How a small binder settles on a bacterial domain, one substitution at a time

The target is a DUF5678 domain-containing protein from Bacteria, and the sequence used here may be only one domain of it. The binder is a minibinder of 87 residues. Every structure and every outcome described below is a model's computed judgment of the interface, not a laboratory measurement.

Target sequence: MVPQQKRKHSDFNWLNKNMHKLQNSYAGKVIAVVNKTVSAGKTALEAYNKSKKLFPFQEPLMSAVPSKDCLLL

Starting design: MRSEKLKEFLRSIYQMLYLMMGEDRSKEKKEEIERLLEEFIEALEKGDYEKAKEVFEKLQKLLPNATLYFTVKGGGIFIAAYPNRSN

Here is the predicted structure of the unmutated complex.
């Protein structure tokens, strides 16, 4: 089993690498990520709860996914 | 002036950060989270990445039950939070 600290970095690295795909699929939603598996919801609690149903003993990496038009320029 | 989509995005970030608050769910803590996030976004809009990092570290200290990350790429931002089981 991968240690919790090592999994945090791995999940965030995966999120960072897949940012474009995640925006295409989950724009405007909150996602919860465990081992590259994405659970999504309109709220953070919904996404978290979906993830806990799939992975009851693991904490997900949570992220709000911006829409493509939501840029800080 | 902020677009409706940016407002919706900020609301989603607030919801995520509120989930990470732990036992202290006071109005005062929620207001401080909001103030710090607003300062963080403002610093990014000005291109002041050193200030943005400083403010983000303050936000991290306010939420000890989570590990916070951000990345800026192509003018966009992702903010992520990993819940820590400290209790």
């Amino acid at each position: 089993m991968v240690p919790q600290q090592k999994r945090k970095h791995s999940d965030f690295n995966w999120l960072n690498k897949n940012m474009h795909k995640l925006q295409n699929s989950y724009a405007g939603k909150v996602i919860a990520v465990v081992n590259k598996t994405v659970s999504a919801g309109k709220t953070a609690l919904e996404a978290y709860n979906k993830s806990k149903k799939l992975f009851p003993f693991q904490e997900p990496l949570m992220s709000a996914v911006p829409s493509k038009d939501c840029l800080l320029l | 002036m902020r677009s409706e989509k940016l407002k919706e995005f900020l609301r989603s970030i607030y919801q995520m950060l509120y989930l990470m608050m732990g036992e202290d769910r006071s109005k005062e803590k929620k207001e401080e989270i909001e103030r710090l996030l607003e300062e963080f976004i403002e610093a990014l809009e000005k291109g002041d990445y050193e200030k943005a990092k400083e403010v983000f570290e303050k936000l991290q200290k306010l939420l000890p039950n989570a590990t916070l990350y951000f990345t800026v790429k192509g003018g966009g931002i992702f903010i992520a939070a990993y819940p820590n089981r400290s209790n």

The starting design had two helices followed by two strands. The first helix lay across a largely greasy part of the target: binder residues L6 and F9 sat near the target's C70, M16 and M20 met M62, and L19 rested against A44 and Y48. On the second helix, I41 touched L72. The second strand ran beside a target strand, with backbone hydrogen bonds from binder I79 to S63 and from A81 to M62. Nearby, binder Y69, T71 and A80 all met the target's F12, Y82 covered K8, P60 and L61, and K5 formed a salt bridge with D69. Each candidate below was compared with the running best, which at the outset was this design.

The first candidate carried M16I, in the middle of the first helix. The old methionine lay against the target's M62 and S63. In the M16I variant, the binder's hold on the target was predicted to be much stronger, and it became the running best. I16 kept both contacts and added V30 and A64. Isoleucine is hydrophobic and branched, which probably suits this mostly greasy pocket better than a flexible methionine.

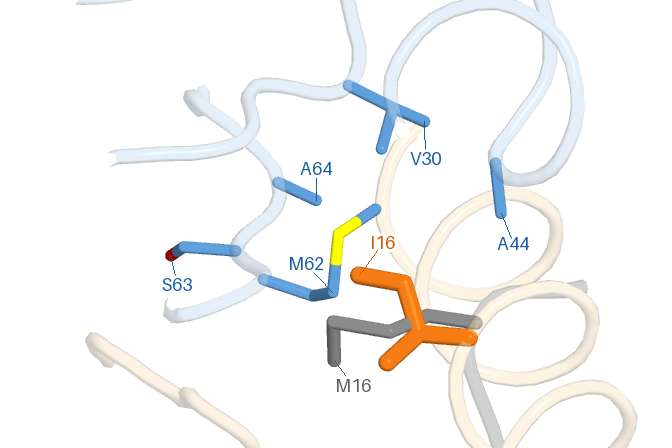
M16I beside target residues V30, A44, M62, S63 and A64, with the old side chain in gray, the new one in orange and the target in blue. The close-ups each come from a single predicted structure, whose polar contacts are dashed; a bond that most other predictions lack is treated as absent in the text.

The next candidate combined E8S, S12T and A81R. On the first helix, E8 and S12 had only grazed the target, at G28 and at V30 and A64. On the second strand, A81 shared a backbone hydrogen bond with M62. This variant had a lower predicted affinity than the running best, which stayed in place. T12 now met K29 and V30, while R81 lay on P60 and L61 and its bond to M62 was no longer seen. A long, charged side chain is an awkward match for those two hydrophobic residues, which may have contributed, though the three substitutions cannot be separated.

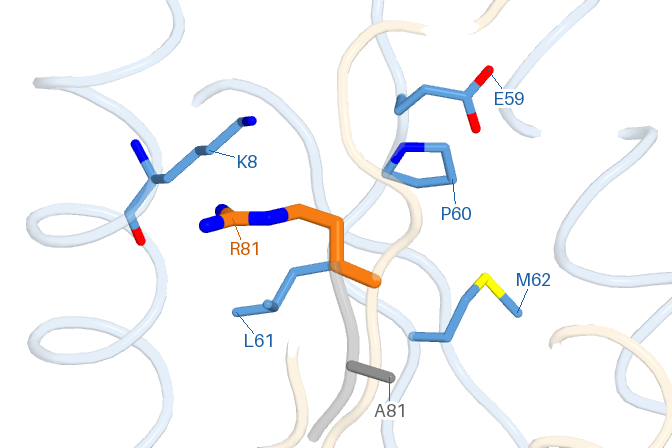
A81R beside target residues K8, E59, P60, L61 and M62.

K5G, L19Y and K73E came together next. K5 had touched the target's C70, L19 had rested on A44 and Y48, and K73, on the first strand, had only grazed N16. The predicted affinity of this variant, set against the running best, came out far behind, and it was not carried forward. G5 formed a backbone hydrogen bond to D69, Y19 kept Y48 but lost A44, and E73 settled against N16. Glycine has no side chain and tyrosine is bulkier than leucine, so either change could have hurt the fit; the trial does not say which.

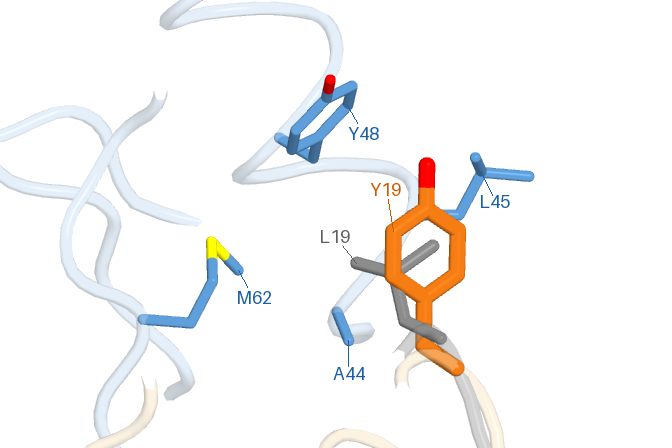
L19Y beside target residues A44, L45, Y48 and M62.

P83A followed, near the end of the second strand, where the proline had touched the target's E59 and P60. Under P83A, predicted affinity for the target held steady, and the running best was kept. A83 still met E59 but no longer P60. The smaller side chain gave up little, which suggests that this edge of the interface contributes modestly.

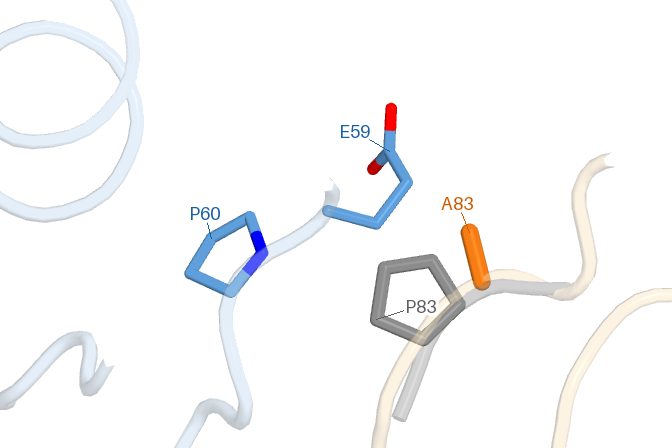
P83A beside target residues E59 and P60.

K5R returned to the start of the first helix, where K5 lay against the target's C70. The modeled complex suggested that K5R, versus the running best, did not change binding to the target, so the design stayed as it was. R5 kept C70 and formed a salt bridge with D69. Lysine and arginine are both positively charged, so the swap probably preserved most of what the position offered.

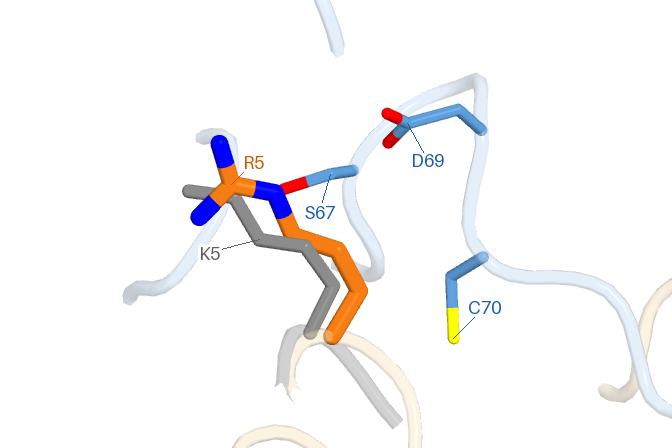
K5R beside target residues S67, D69 and C70.

In E45A, the substitution fell at the end of the second helix, where E45 had rested on the target's L72. For E45A, predicted binding to the target was steady, and the running best stood. A45 only brushed L72 and L73. An acidic side chain has little to offer a leucine, which may be why trimming it cost nothing noticeable.

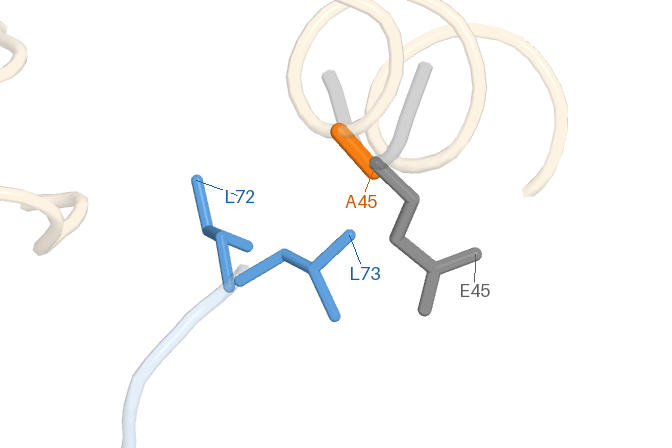
E45A beside target residues L72 and L73.

The next candidate made three changes along the second strand: G76I, F78I and Y82E. G76 had grazed the target's C70 and L71, and F78 had lain on M19 and P66. Y82 had been busier, with a hydrogen bond to R7 and contacts with R7, K8, E59, P60 and L61. In this variant, the binder's hold on the target was predicted to be stronger, and all three substitutions were carried forward. I76 made only glancing contact with Q23 and P66, while I78 met F12, L15, N16 and M19. E82 kept just K8 and L61. The wider, mostly hydrophobic contact around I78 may account for the gain, but no single substitution can be given the credit.

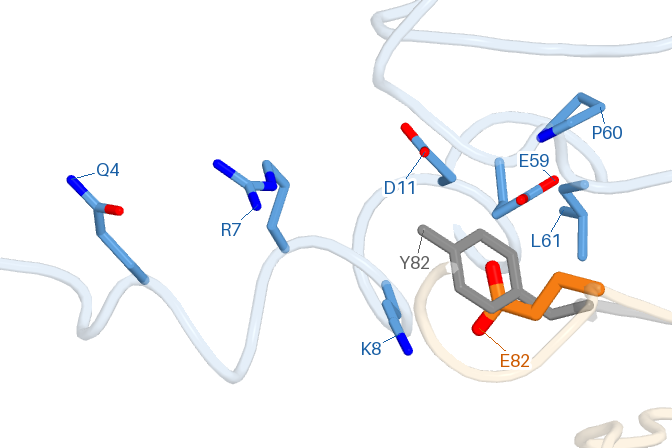
Y82E beside target residues Q4, R7, K8, D11, E59, P60 and L61.

T71E changed the first strand, where T71 touched the target's F12. The T71E variant had a predicted target affinity similar to that of the running best, which was retained. E71 held on to F12 and also reached N16. The new contact joins two polar side chains, but it evidently added little in the prediction.

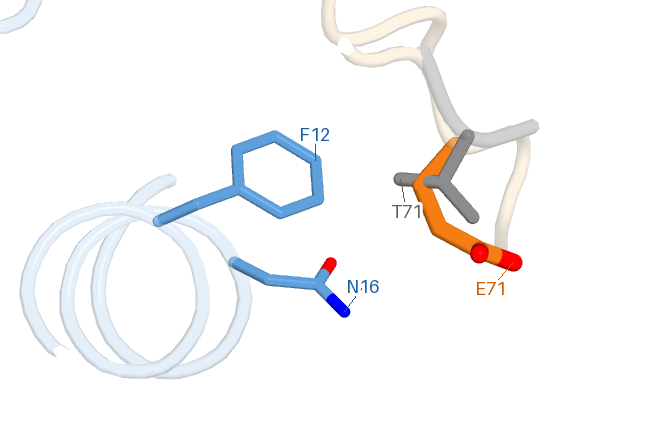
T71E beside target residues F12 and N16.

L6A trimmed a side chain near the start of the first helix, where L6 had covered the target's C70 and L72. The predicted affinity of the L6A variant, set against the running best, came out even, so leucine stayed. A6 kept L72 and lost C70, while I16 picked up A64 elsewhere. Losing hydrophobic surface would often be expected to cost something, and the contacts do not clearly explain why it did not here.

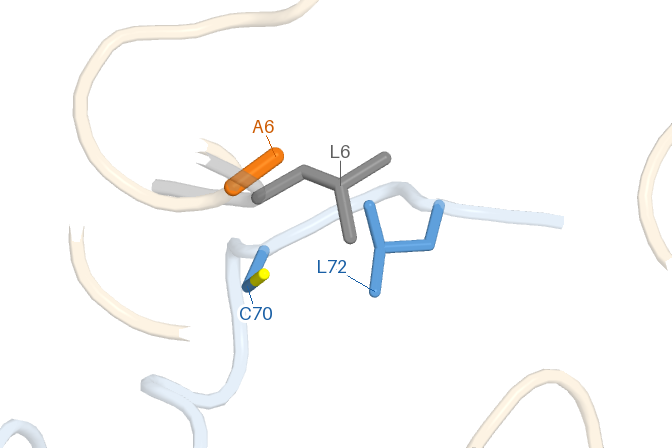
L6A beside target residues C70 and L72.

I77L exchanged one hydrophobic residue for another on the second strand. I77 had rested on the target's L72. Under I77L, predicted affinity for the target held steady, and the running best did not change. L77 met the same leucine. The two side chains are equal in size and similarly greasy, so a near tie is easy to understand.

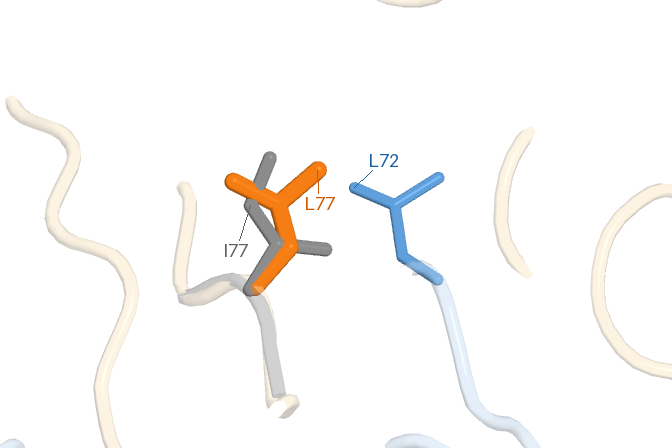
I77L beside target residue L72.

E42K, T71E and K73A were then tried together. Neither E42, on the second helix, nor K73 had a lasting contact with the target, while T71 touched F12. The modeled complex suggested that the trio, versus the running best, did not change binding to the target, and it was set aside. K42 and A73 remained free of lasting contacts, and E71 again met F12 and N16. Two of the three positions lie away from the target's surface, which fits the quiet result.

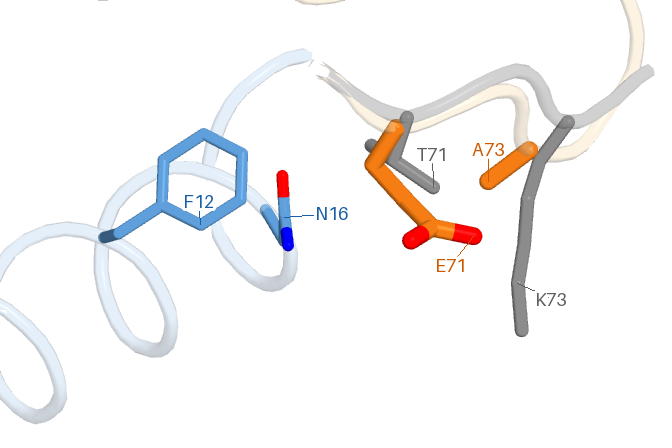
T71E and K73A beside target residues F12 and N16.

The following candidate held S12N, L44V and T67K. S12 had grazed the target's V30 and A64, L44 on the second helix had rested on L72, and T67 had made no lasting contact. For this variant, predicted binding to the target was steady, and the running best remained. The N12 side chain formed a hydrogen bond to the backbone of G28 and touched V30, V44 only skimmed L72 and L73, and K67 stayed clear. The gain at 12 may have offset the loss at 44, though the combination cannot show that.

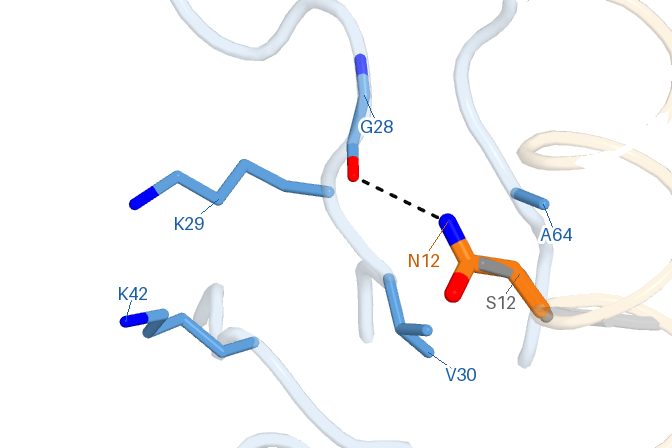
S12N beside target residues G28, K29, V30, K42 and A64.

A80L enlarged a small residue on the second strand, where A80 sat against the target's F12 and L61. In the A80L variant, the binder's hold on the target was predicted to be weaker, so alanine was kept. L80 retained both contacts and added L15, but the neighboring I78 lost F12. More contact at one position did not mean a better interface; the larger side chain may have crowded its surroundings.

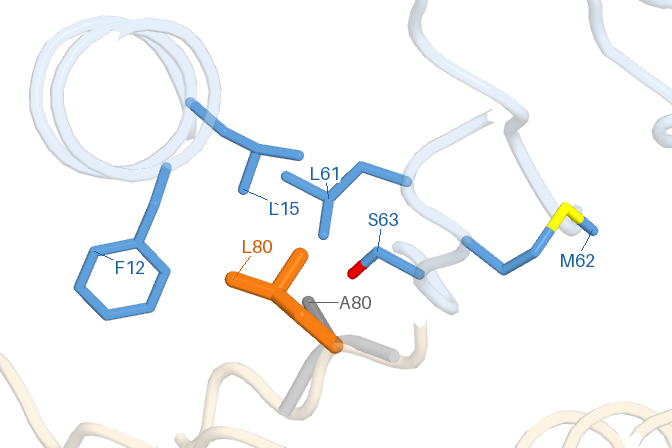
A80L beside target residues F12, L15, L61, M62 and S63.

L6F, I76V and E82F came next. L6 had covered the target's C70 and L72, I76 had grazed Q23 and P66, and E82 had met K8 and L61. This variant had a predicted target affinity similar to that of the running best, which was left unchanged. F6 lost its lasting contacts and V76 still only grazed the target, whereas F82 spread over Q4, K8, E59, P60 and L61. The broad aromatic contact at 82 may have made up for the loss at 6.

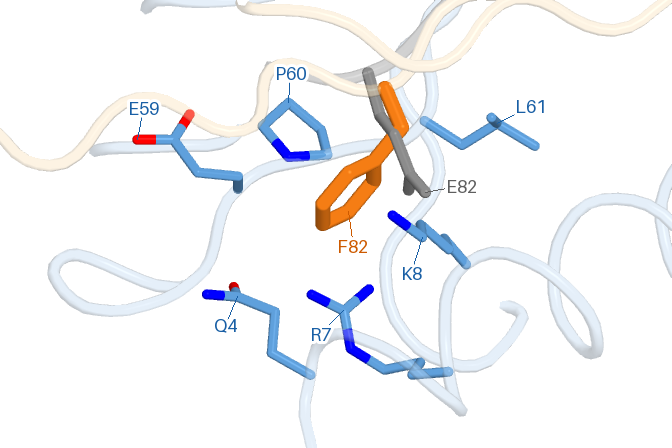
E82F beside target residues Q4, R7, K8, E59, P60 and L61.

K5F, Y69L and E82P formed the next candidate. K5 had touched the target's S67 and C70, Y69 on the first strand had met F12 and L61, and E82 had met K8 and L61. The predicted affinity of this variant, set against the running best, came out far behind, and it was dropped. F5 touched S67, D69 and C70, L69 kept only F12, and P82 met only E59. The whole binder also shifted, and I78 lost F12, L15 and N16. That broad disturbance probably explains the drop, but not which substitution caused it.

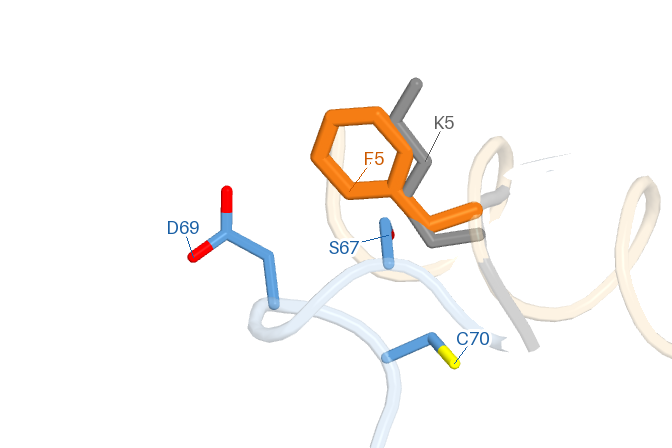
K5F beside target residues S67, D69 and C70.

E8D, S12F and I78A were combined next. E8 had grazed the target's G28, S12 had grazed V30 and A64, and I78 had met F12, L15, N16 and M19. Under these substitutions, predicted affinity for the target held steady, and the running best was kept. D8 lost its slight contact, F12 of the binder lay on G28, V30 and A64, and A78 kept only the target's F12. The new aromatic contact may have compensated for the smaller residue at 78.

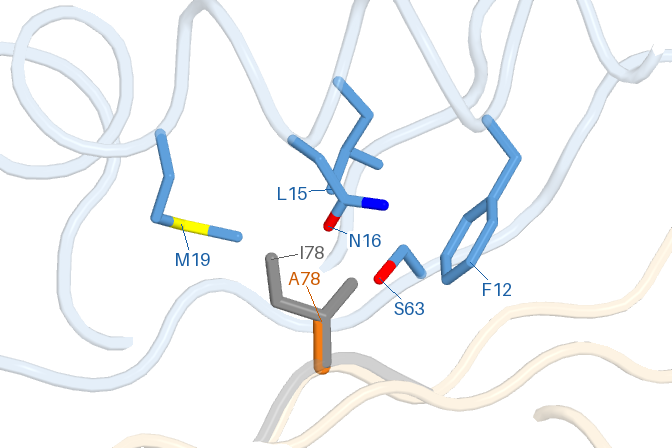
I78A beside target residues F12, L15, N16, M19 and S63.

The next candidate joined L6W, F9Q and M20Q, all on the first helix. L6 had covered the target's C70 and L72, F9 had met A64 and P66, and M20 had lain on M62. The modeled complex suggested that this set, versus the running best, loosened binding to the target, and it was not adopted. W6 touched C70, L71 and L72. The Q9 side chain formed a hydrogen bond to the backbone of A64 and touched A64, P66 and C70, while Q20 only skimmed M62. Putting two polar side chains on a greasy surface is a plausible cause, though W6 came with them.

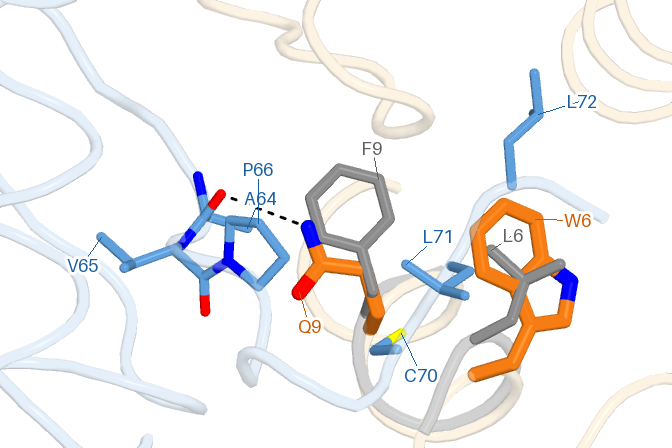
F9Q and L6W beside target residues A64, V65, P66, C70, L71 and L72.

That was the last candidate. The best design overall was therefore the start plus M16I, G76I, F78I and Y82E, and its predicted binding was far stronger than that of the starting design.

Final design: MRSEKLKEFLRSIYQILYLMMGEDRSKEKKEEIERLLEEFIEALEKGDYEKAKEVFEKLQKLLPNATLYFTVKGGIIIIAAEPNRSN

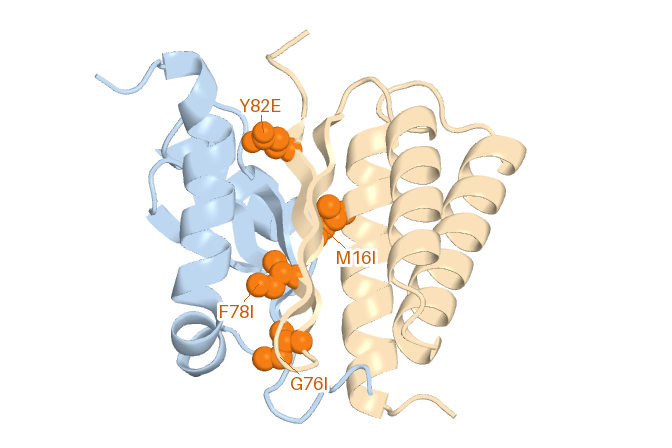
The whole final complex, with the target in pale blue, the binder in pale orange and the side chains that differ from the start as orange spheres.

Taken together, the predictions favor a binder that offers this target a hydrophobic first helix and a closely fitted second strand. The clearest lesson is at binder position 16, where isoleucine alone brought a large predicted gain beside V30, M62 and S63. Position 80 is the clearest warning: a small alanine fits near F12 and L61, and leucine alone weakened the prediction.

Other lessons are less certain. Hydrophobic residues at 9, 19 and 20 look worth keeping, since the candidates that changed them fared worse, but always in company. Y69 and A81 deserve the same caution. At 5, a positive charge is a safe choice: arginine matched lysine, while glycine and phenylalanine appeared only in candidates that fell far behind. Isoleucine at 78 arrived with a gain, yet alanine there, alongside other changes, broke even. Position 82 accepted glutamate or phenylalanine in good company, while proline appeared only in a failing set.

Positions 6, 45, 71, 77 and 83 tolerated single substitutions with little predicted change, so they offer room to adjust other properties. What the predictions advise against is added bulk at 80 and, more tentatively, polar residues at 9 and 20 or a long charged one at 81. Counting contacts is not enough; the new side chain must also leave its neighbors in place.